Shaping a nanobody against a Flavobacteriales cytidine deaminase

The starting design is a nanobody modelled with its CDR2 and CDR3 loops against a cytidine deaminase from Flavobacteriales.

Target sequence: MKKKEINLKFSQGILSEIDQCDQELVNNAIASLKDAYAPYSGFQVGASILLENGEIINGSNQENVAYPSGLCAERVAIFYASSNYPNIRIVKMAISVQAVDFNINDVISPCGACRQVMAEYEENQNHPIQIILHSPNNDILIVDRVQDLLPFMFKSPHLKKH

Starting nanobody: QVQLVESGGGLVQAGGSLRLSCAASESIPDILSMGWFRQAPGPEREFVATIYTDASYRYYRNSVKGRFTISRDNAKNTVYLQMNNMKPEDTAVYYCAASDRLTSDKPERYDYWGQGTQVTVSS

The two are predicted to dock like this:
């Protein structure tokens, strides 16, 4: 068996240290938090997508009493972007979080289901989507592509028949 | 050793146009962002424009938006800055910069810099 390594590169810092265009996208994600529907968890997520044509698409998590029927903010935003701008590449996504019941001190990454959804769209467009993760204390983590969040994504060319 | 080479600087009348180019050496590995910064008399380099090397994203300082266009020759690691409707306040030394990260307006996120080319806009 051969030993192999994957090296994940990321940037870490605070909101004031990142590129100004990225600060603007994070602020849009923060502004989306108020629109979250989170009566079951109290955990609010806002997402903001920058498209290649300059449009910005926002989303917030939408919970459901049947928990599997809920959508994370990332999926709300990316599905809207794909449906309304089907031929426009996604350049970046910023994600912010807050909770009503506790203080969040660390950057929170997307859940595994949302990582797989984002990875599908990144793969389909043949272009990386930069991910900017923001916490309430303004900590920032940036990865340059979704594949860095999910290096062994579920995919098979044989399953994509159309 | 110089790994980024700027060219195209010079003197131009207000309202005129100038095109800068920057060629990156093949020895710079995996460039993901290239951009232009400028320094007028004073202590700091000012962001002008950046482009991701796959040409998917361009970002501009607000004061040059609509007047300047950054572009890239995909085959040659070369970026261009087309500067139209130039104003006296555009007078500066223009520096090309490159990064192995996707970045835009923070000079400290760029690891490779050119020597600079003078651009002077006369009234």
């Amino acid at each position: 068996m051969k030993k192999k390594e994957i090296n994940l590169k990321f940037s870490q810092g605070i909101l004031s240290e990142i590129d100004q265009c990225d600060q603007e996208l994070v602020n849009n994600a923060i502004a989306s938090l108020k629109d979250a529907y989170a009566p079951y968890s109290g955990f609010q997520v806002g997402a903001s997508i920058l498209l290649e044509n300059g449009e910005i698409i926002n989303g917030s998590n939408q919970e459901n009493v049947a928990y599997p029927s809920g959508l994370c903010a990332e999926r709300v935003a990316i599905f809207y972007a794909s449906s309304n701008y089907p031929n426009i590449r996604i350049v970046k996504m910023a994600i912010s979080v807050q909770a009503v019941d506790f203080n969040i001190n660390d950057v929170i990454s997307p859940c595994g289901a949302c990582r797989q959804v984002m990875a599908e769209y990144e793969e389909n467009q043949n272009h990386p989507i930069q991910i900017i993760l923001h916490s309430p204390n303004n900590d920032i983590l940036i990865v340059d592509r979704v594949q860095d969040l999910l290096p062994f994504m579920f995919k098979s060319p044989h399953l994509k028949k159309h | 050793q110089v790994q980024l080479v700027e060219s195209g600087g010079g003197l131009v009348q207000a309202g005129g146009s100038l095109r800068l180019s920057c060629a990156a050496s093949e020895s710079i590995p995996d460039i993901l962002s290239m951009g232009w910064f400028r320094q007028a008399p004073g202590p700091e380099r000012e962001f002008v424009a950046t482009i991701y090397t796959d040409a998917s994203y361009r970002y501009y300082r607000n004061s040059v938006k609509g007047r300047f266009t950054i572009s890239r020759d995909n085959a040659k690691n070369t970026v261009y800055l087309q500067m139209n409707n130039m104003k006296p306040e555009d007078t500066a030394v223009y520096y090309c910069a490159a990064s192995d990260r996707l970045t835009s307006d923070k000079p400290e996120r760029y690891d490779y810099w050119g020597q600079g080319t003078q651009v002077t806009v006369s009234s």

Residues are numbered sequentially along each chain, not by an antibody scheme. CDR2 lies across the target's strand residues Leu50, Val91, Lys92 and Gln130, reaching Cys21 in a helix and His127 in a loop. CDR3 runs alongside the target's Ile18, Asp19 and Gln20, and also touches Lys9, Gln130 and Asp144. All structures and binding effects here are computed and would need experiments to confirm them. Each mutant is built on the running best and compared with it.

Q: The binder's Ser56 hydrogen-bonds to and rests against the target's His127, while Ser104 bonds through its backbone to the target's Asp19. Might S56G/S104H make a weaker predicted binder?

A: Yes, a much weaker one, with no reliable placement on the target. Glycine gives up the serine hydroxyl and histidine adds bulk near Asp19, but their effects cannot be separated.

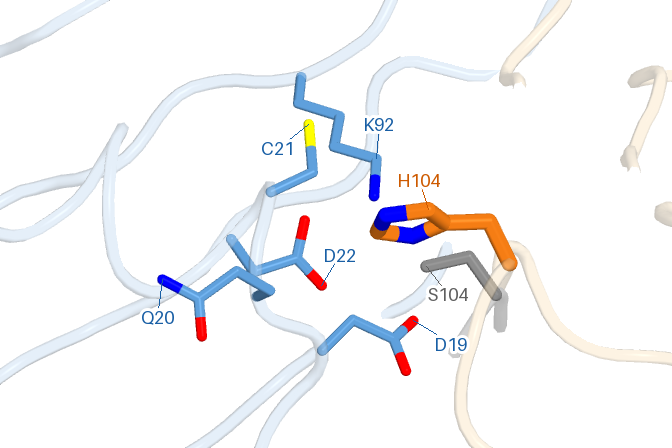
S104H near the target's Asp19, Gln20 and Cys21, with the old side chain gray, the new one orange and target residues blue. These views use one predicted model apiece and draw its polar contacts as dashes; the discussion ignores those that don't recur across predictions.

Q: In CDR3, Arg101 lies against the target's Lys9. Does R101T weaken the modelled interaction?

A: Yes, it weakens it greatly, and the pose becomes uncertain. Threonine is shorter and uncharged, but losing that contact hardly explains so large an effect on this design.

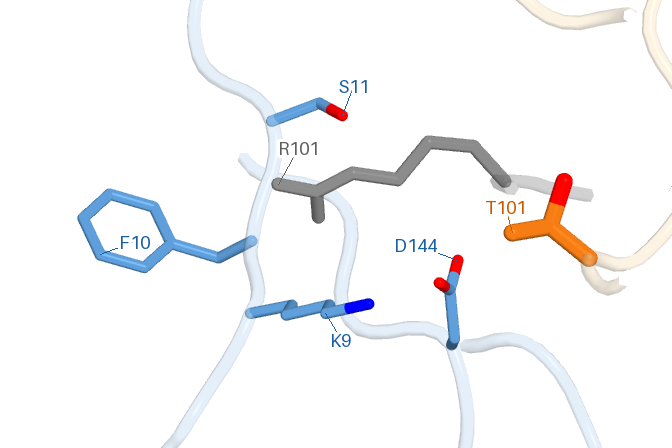
R101T with the target's Lys9, Ser11 and Asp144.

Q: Tyr52 in CDR2 hydrogen-bonds to the target's Lys92 and Gln130. Would you call Y52N a gain or a loss for predicted binding?

A: Seemingly a large loss, leaving no dependable pose. Asparagine can also form hydrogen bonds, but it probably lacks the reach to bridge these two strand residues.

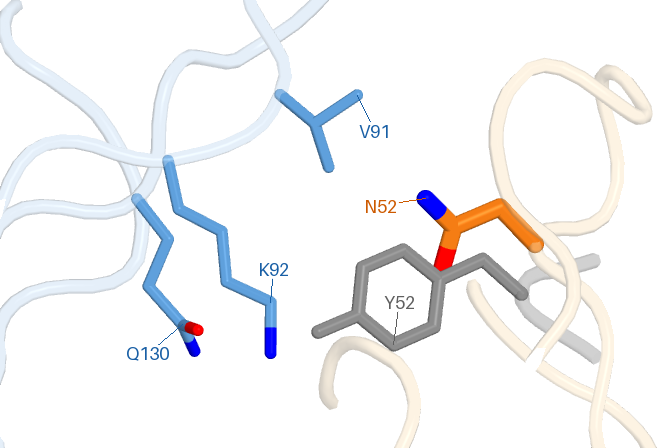
Y52N with the target's Val91, Lys92 and Gln130.

Q: The binder's Asp105 nestles against the target's Asp19 and Gln20, bonding to Asp19 through its own backbone and also to the backbone of Gln20. It sits near Asp19 despite their like charges. How does D105H alter the computed interaction?

A: The predicted interaction is sharply diminished, and the binder finds no settled position. Removing a repulsion sounds helpful, but the carboxylate's bond to the Gln20 backbone may be worth more.

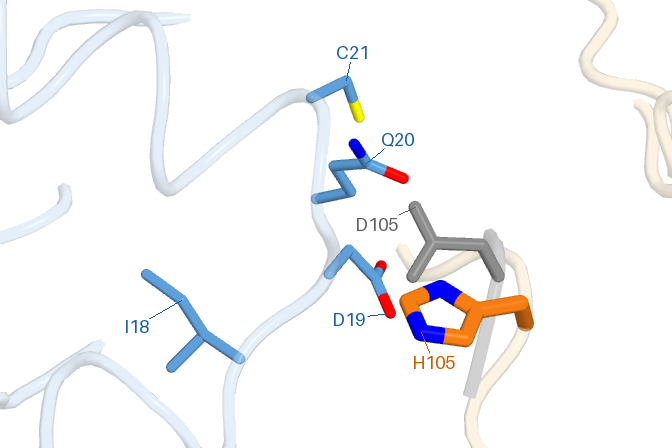
D105H with the target's Ile18, Asp19, Gln20 and Cys21.

Q: Might D105W, replacing that same aspartate beside the target's Asp19 and Gln20, make a weaker predicted binder?

A: Yes, far weaker, and no trustworthy pose emerges. Tryptophan offers plenty of surface for packing, but it probably cannot stand in for a compact hydrogen-bond acceptor.

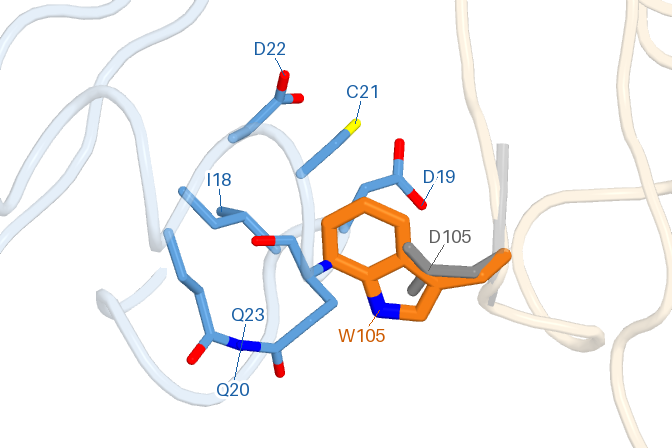
D105W laid onto the earlier design's pose, near the target's Asp19, Gln20 and Cys21.

Q: Ser104 holds the target's Asp19 through its backbone. Does S104K weaken the modelled interaction?

A: Yes, severely, and the model cannot place the binder with confidence. A positive charge near an aspartate looks attractive, but this spot may have room only for a small side chain.

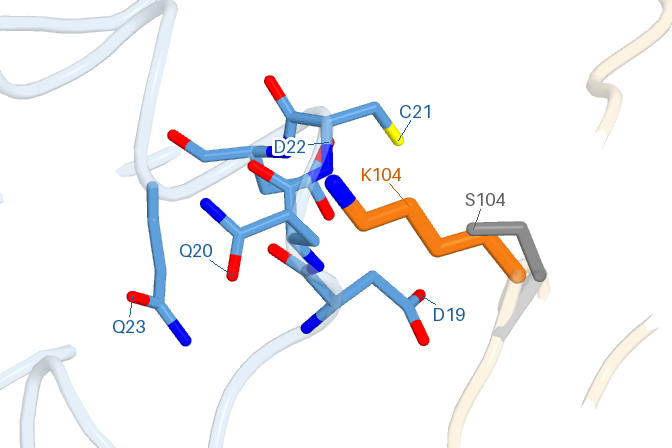
S104K laid onto the earlier design's pose, near the target's Asp19, Gln20 and Asp22.

Q: Tyr59 in CDR2 leans on the target's Cys21, and Ser104 has its backbone bond to Asp19. Is Y59M/S104Y a gain or a loss for predicted binding?

A: Seemingly a loss, with the pose in doubt. One position loses an aromatic ring and the other acquires one, and either change could be responsible.

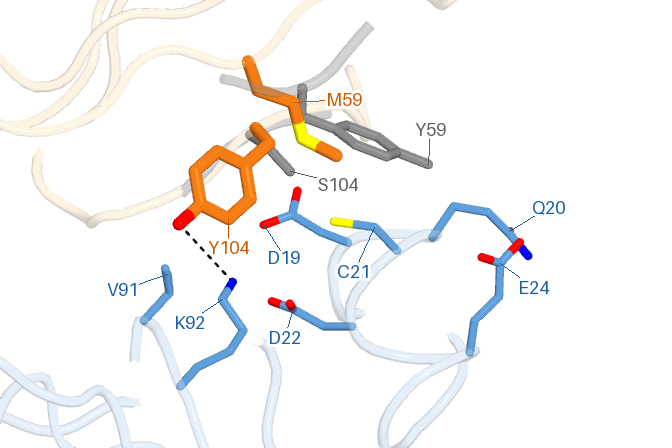
Y59M/S104Y with the target's Asp19, Cys21, Glu24 and Lys92.

Q: How does S104P, at the serine whose backbone bonds to the target's Asp19, alter the computed interaction?

A: The modelled interaction is greatly diminished, with no convincing pose. Proline lacks a backbone NH and constrains the loop, so it plausibly disrupts the bonding around Asp19.

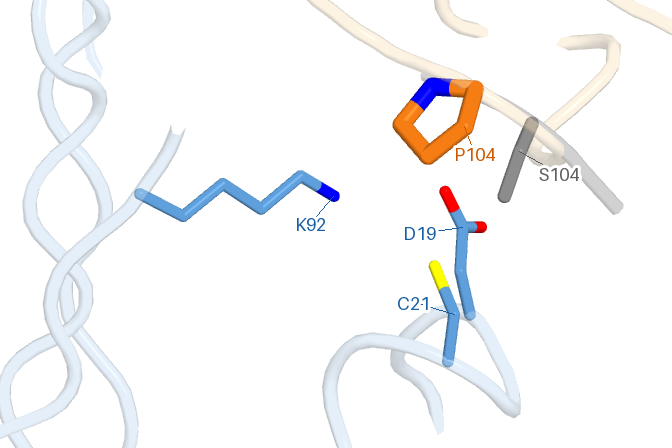
S104P with the target's Asp19, Cys21 and Lys92.

Q: Might S104R, again replacing the serine next to the target's Asp19, make a weaker predicted binder?

A: Yes, much weaker, and its placement is unresolved. As with lysine, opposite charge is not enough. A long side chain probably disturbs the close approach that the backbone bond requires.

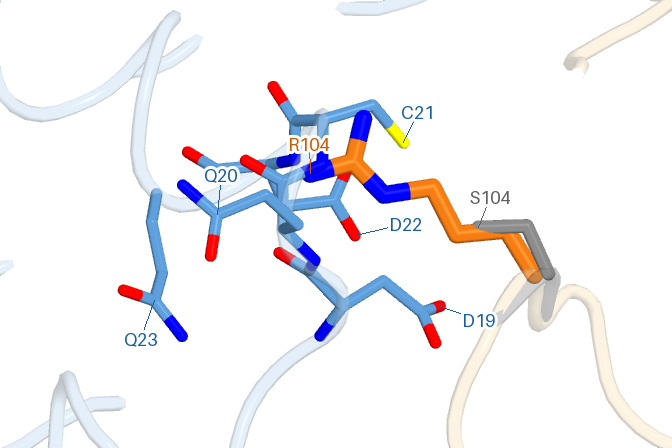
S104R laid onto the earlier design's pose, near the target's Asp19, Gln20 and Asp22.

Q: Asp105 touches and bonds to the target's Asp19 and Gln20. Does D105V weaken the modelled interaction?

A: Yes, by a wide margin, leaving no firm pose. Valine is close to aspartate in size, which suggests that this position needs polar chemistry as well as fit. The starting design remains the running best.

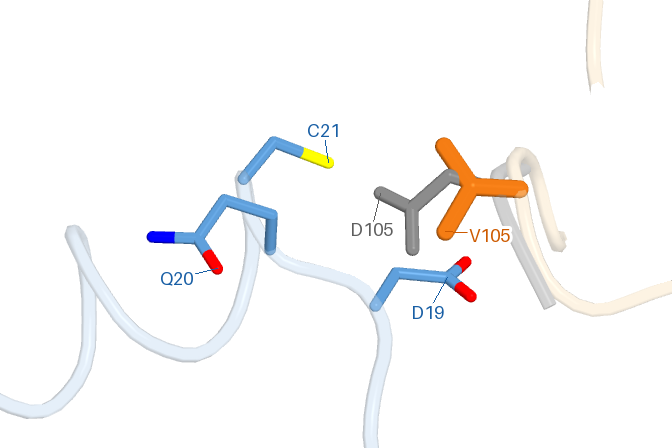
D105V with the target's Asp19, Gln20 and Cys21.

Q: Tyr57 in CDR2 sits on the target's Cys21, Leu50, Val91 and Lys92. Would you call Y57F a gain or a loss for predicted binding?

A: Seemingly a gain, and Y57F becomes the running best. Phenylalanine keeps the same neighbors. Elsewhere, the binder's Leu102 now packs against the target's Gln130, and its Arg109 forms a salt bridge with Asp19. The tyrosine hydroxyl had no hydrogen bond to the target, so a plain ring probably suits this largely nonpolar patch better.

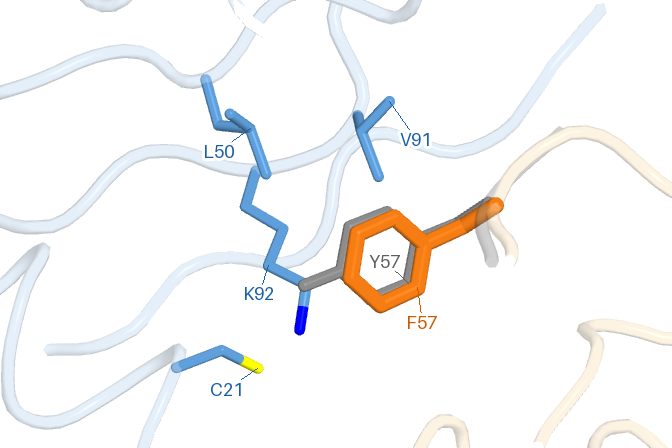
Y57F with the target's Cys21, Leu50, Val91 and Lys92.

Q: Ala55 in CDR2 makes no consistent contact with the target. How does A55V alter the computed interaction?

A: The predicted interaction is enhanced, and A55V joins Y57F in the running best. Valine reaches the target's Glu52 and His127, apparently filling space that alanine left empty. The binder's Asp54 and Ser56 let go of His127: Asp54 now bonds through its backbone to the target's Arg89, and Ser56 to the backbone of Glu52. The binder's Leu102 comes to rest on His127.

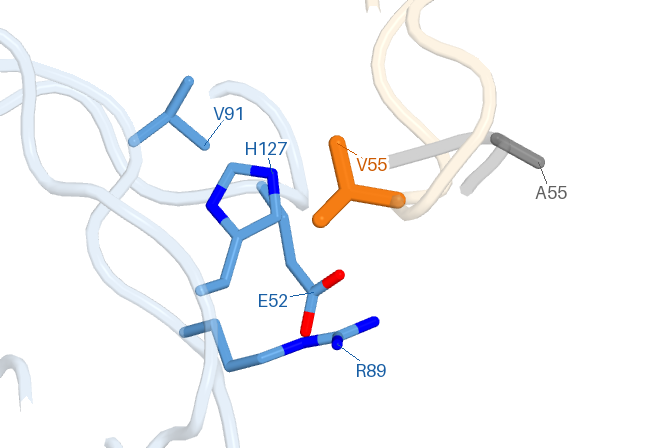
A55V, with the old binder laid onto the new pose, among the target's Glu52, Arg89, Val91 and His127.

Q: The binder's Leu102 lies against the target's His127 and Gln130, with a backbone bond to Gln130, while Asp105 engages Asp19 and Gln20. Might L102I/D105E make a weaker predicted binder?

A: Yes, a weaker one, although both new residues keep the old contacts. The binder's Thr103 loses its bond to the target's Asp19, and Arg101 loses one to Ser11. Its Arg109 picks up Ser11 and Asp144, and its Leu32 meets Pro128. This mixed exchange does not clearly explain the loss, and neither substitution can be singled out. Still, the pose survives with glutamate, which fits a role for the carboxylate at 105.

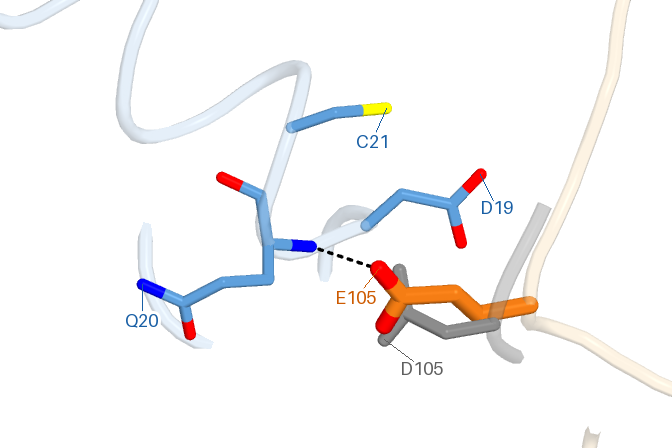
D105E with the target's Asp19, Gln20 and Cys21.

Q: The binder's Val55 fits against the target's Glu52 and His127. Does V55E weaken the modelled interaction?

A: Yes, it weakens it, and valine stays. Glutamate only grazes Glu52. The binder's Asp54 and Ser56 lose their bonds to Arg89 and the Glu52 backbone, and its Tyr52 stops packing on Lys92. New contacts from Asp54 to His127 and from Phe57 to Val91 and Lys92 do not compensate. An acid beside the target's own acid is probably a poor replacement for a nonpolar filler.

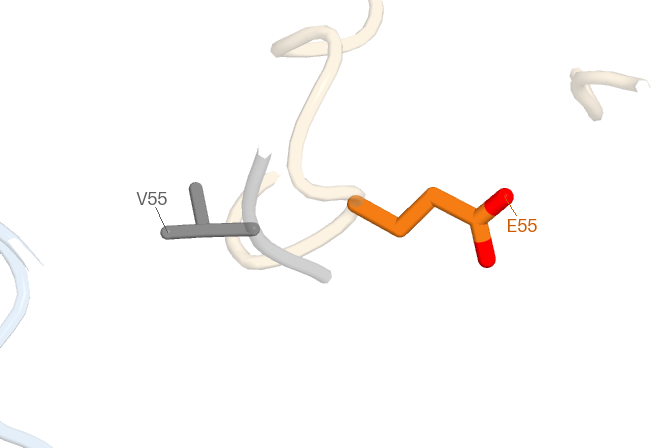
V55E, with the old binder laid onto the new pose and no target residue near enough to draw.

Q: Asp105 still bonds to and rests on the target's Asp19 and Gln20. Is D105Y a gain or a loss for predicted binding?

A: Seemingly a heavy loss, with no credible pose. Like histidine, tryptophan and valine, tyrosine removes the carboxylate, and the improved CDR2 apparently cannot make up for that.

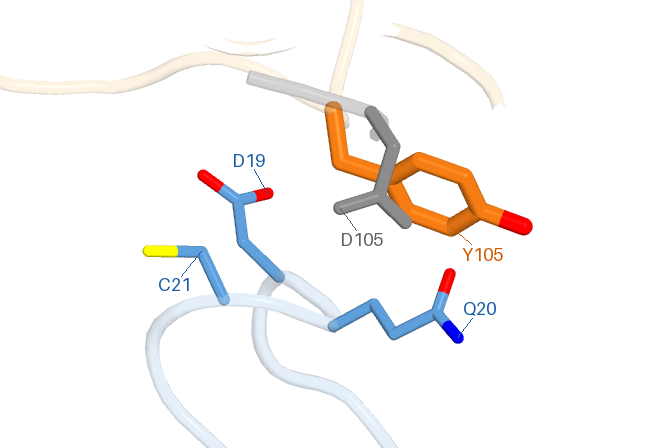
D105Y with the target's Asp19, Gln20 and Cys21.

Q: The binder's Asp54 bonds through its backbone to the target's Arg89. Arg101 now hydrogen-bonds to the target's Ser11 and lies against Asp144. How does D54G/R101T alter the computed interaction?

A: The predicted interaction is enhanced, and both substitutions are kept. Glycine preserves the backbone bond to Arg89, and threonine hydrogen-bonds to Gln130 and Asp144. The binder also gains a backbone bond from Thr53 to His127, a bond from Ser56 to Glu52, and a salt bridge from Asp100 to Lys9. R101T alone was strongly unfavorable in the starting design, so its effect seems to depend on context. Glycine, the earlier CDR2 changes or both may matter, and neither substitution can take sole credit.

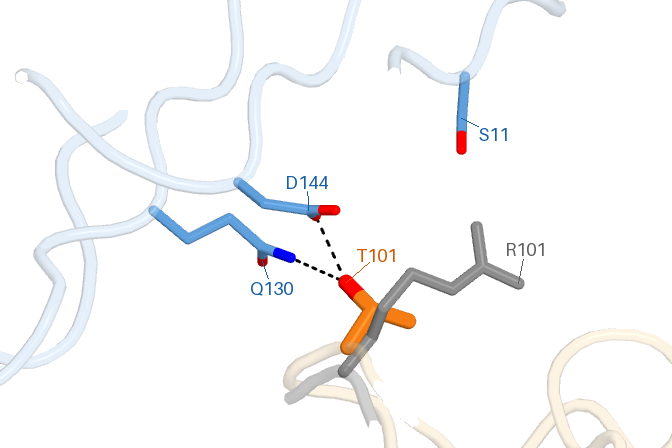
R101T with the target's Ser11, Gln130 and Asp144.

The best design overall is D54G/A55V/Y57F/R101T, with a confidently modelled interface and far better predicted binding than the start.

Final nanobody: QVQLVESGGGLVQAGGSLRLSCAASESIPDILSMGWFRQAPGPEREFVATIYTGVSFRYYRNSVKGRFTISRDNAKNTVYLQMNNMKPEDTAVYYCAASDTLTSDKPERYDYWGQGTQVTVSS

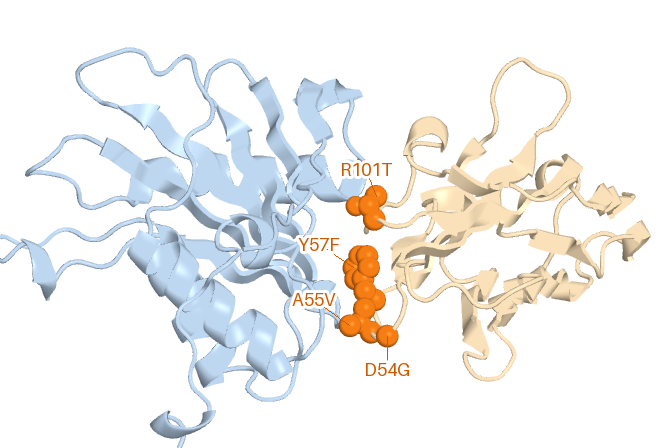
The whole final complex, with the target pale blue, the binder pale orange and side chains that differ from the start as orange spheres.

What does this target want from a binder? In CDR2, the predictions favor a small nonpolar valine at 55, against the target's Glu52, Arg89, Val91 and His127, and a phenylalanine at 57, which ends up on the target's Leu50, Glu52 and Gly54. They favor keeping the long, polar Tyr52 to reach Lys92. The best design also has Ser56 bonding to Glu52 and Tyr59 on Cys21, though neither was changed alone.

In CDR3, they favor preserving the run from Thr103 to Lys106 that hydrogen-bonds to the target's Asp19, largely through its backbone, with a small serine at 104 and aspartate at 105 despite the like charge. Leu102 supplies packing on His127 and Gln130. Threonine at 101 is favored only in the company of Gly54 and the other CDR2 changes. The predictions argue against bulk or proline at 104, aromatic or nonpolar residues at 105, a short asparagine at 52, and an acid at 55.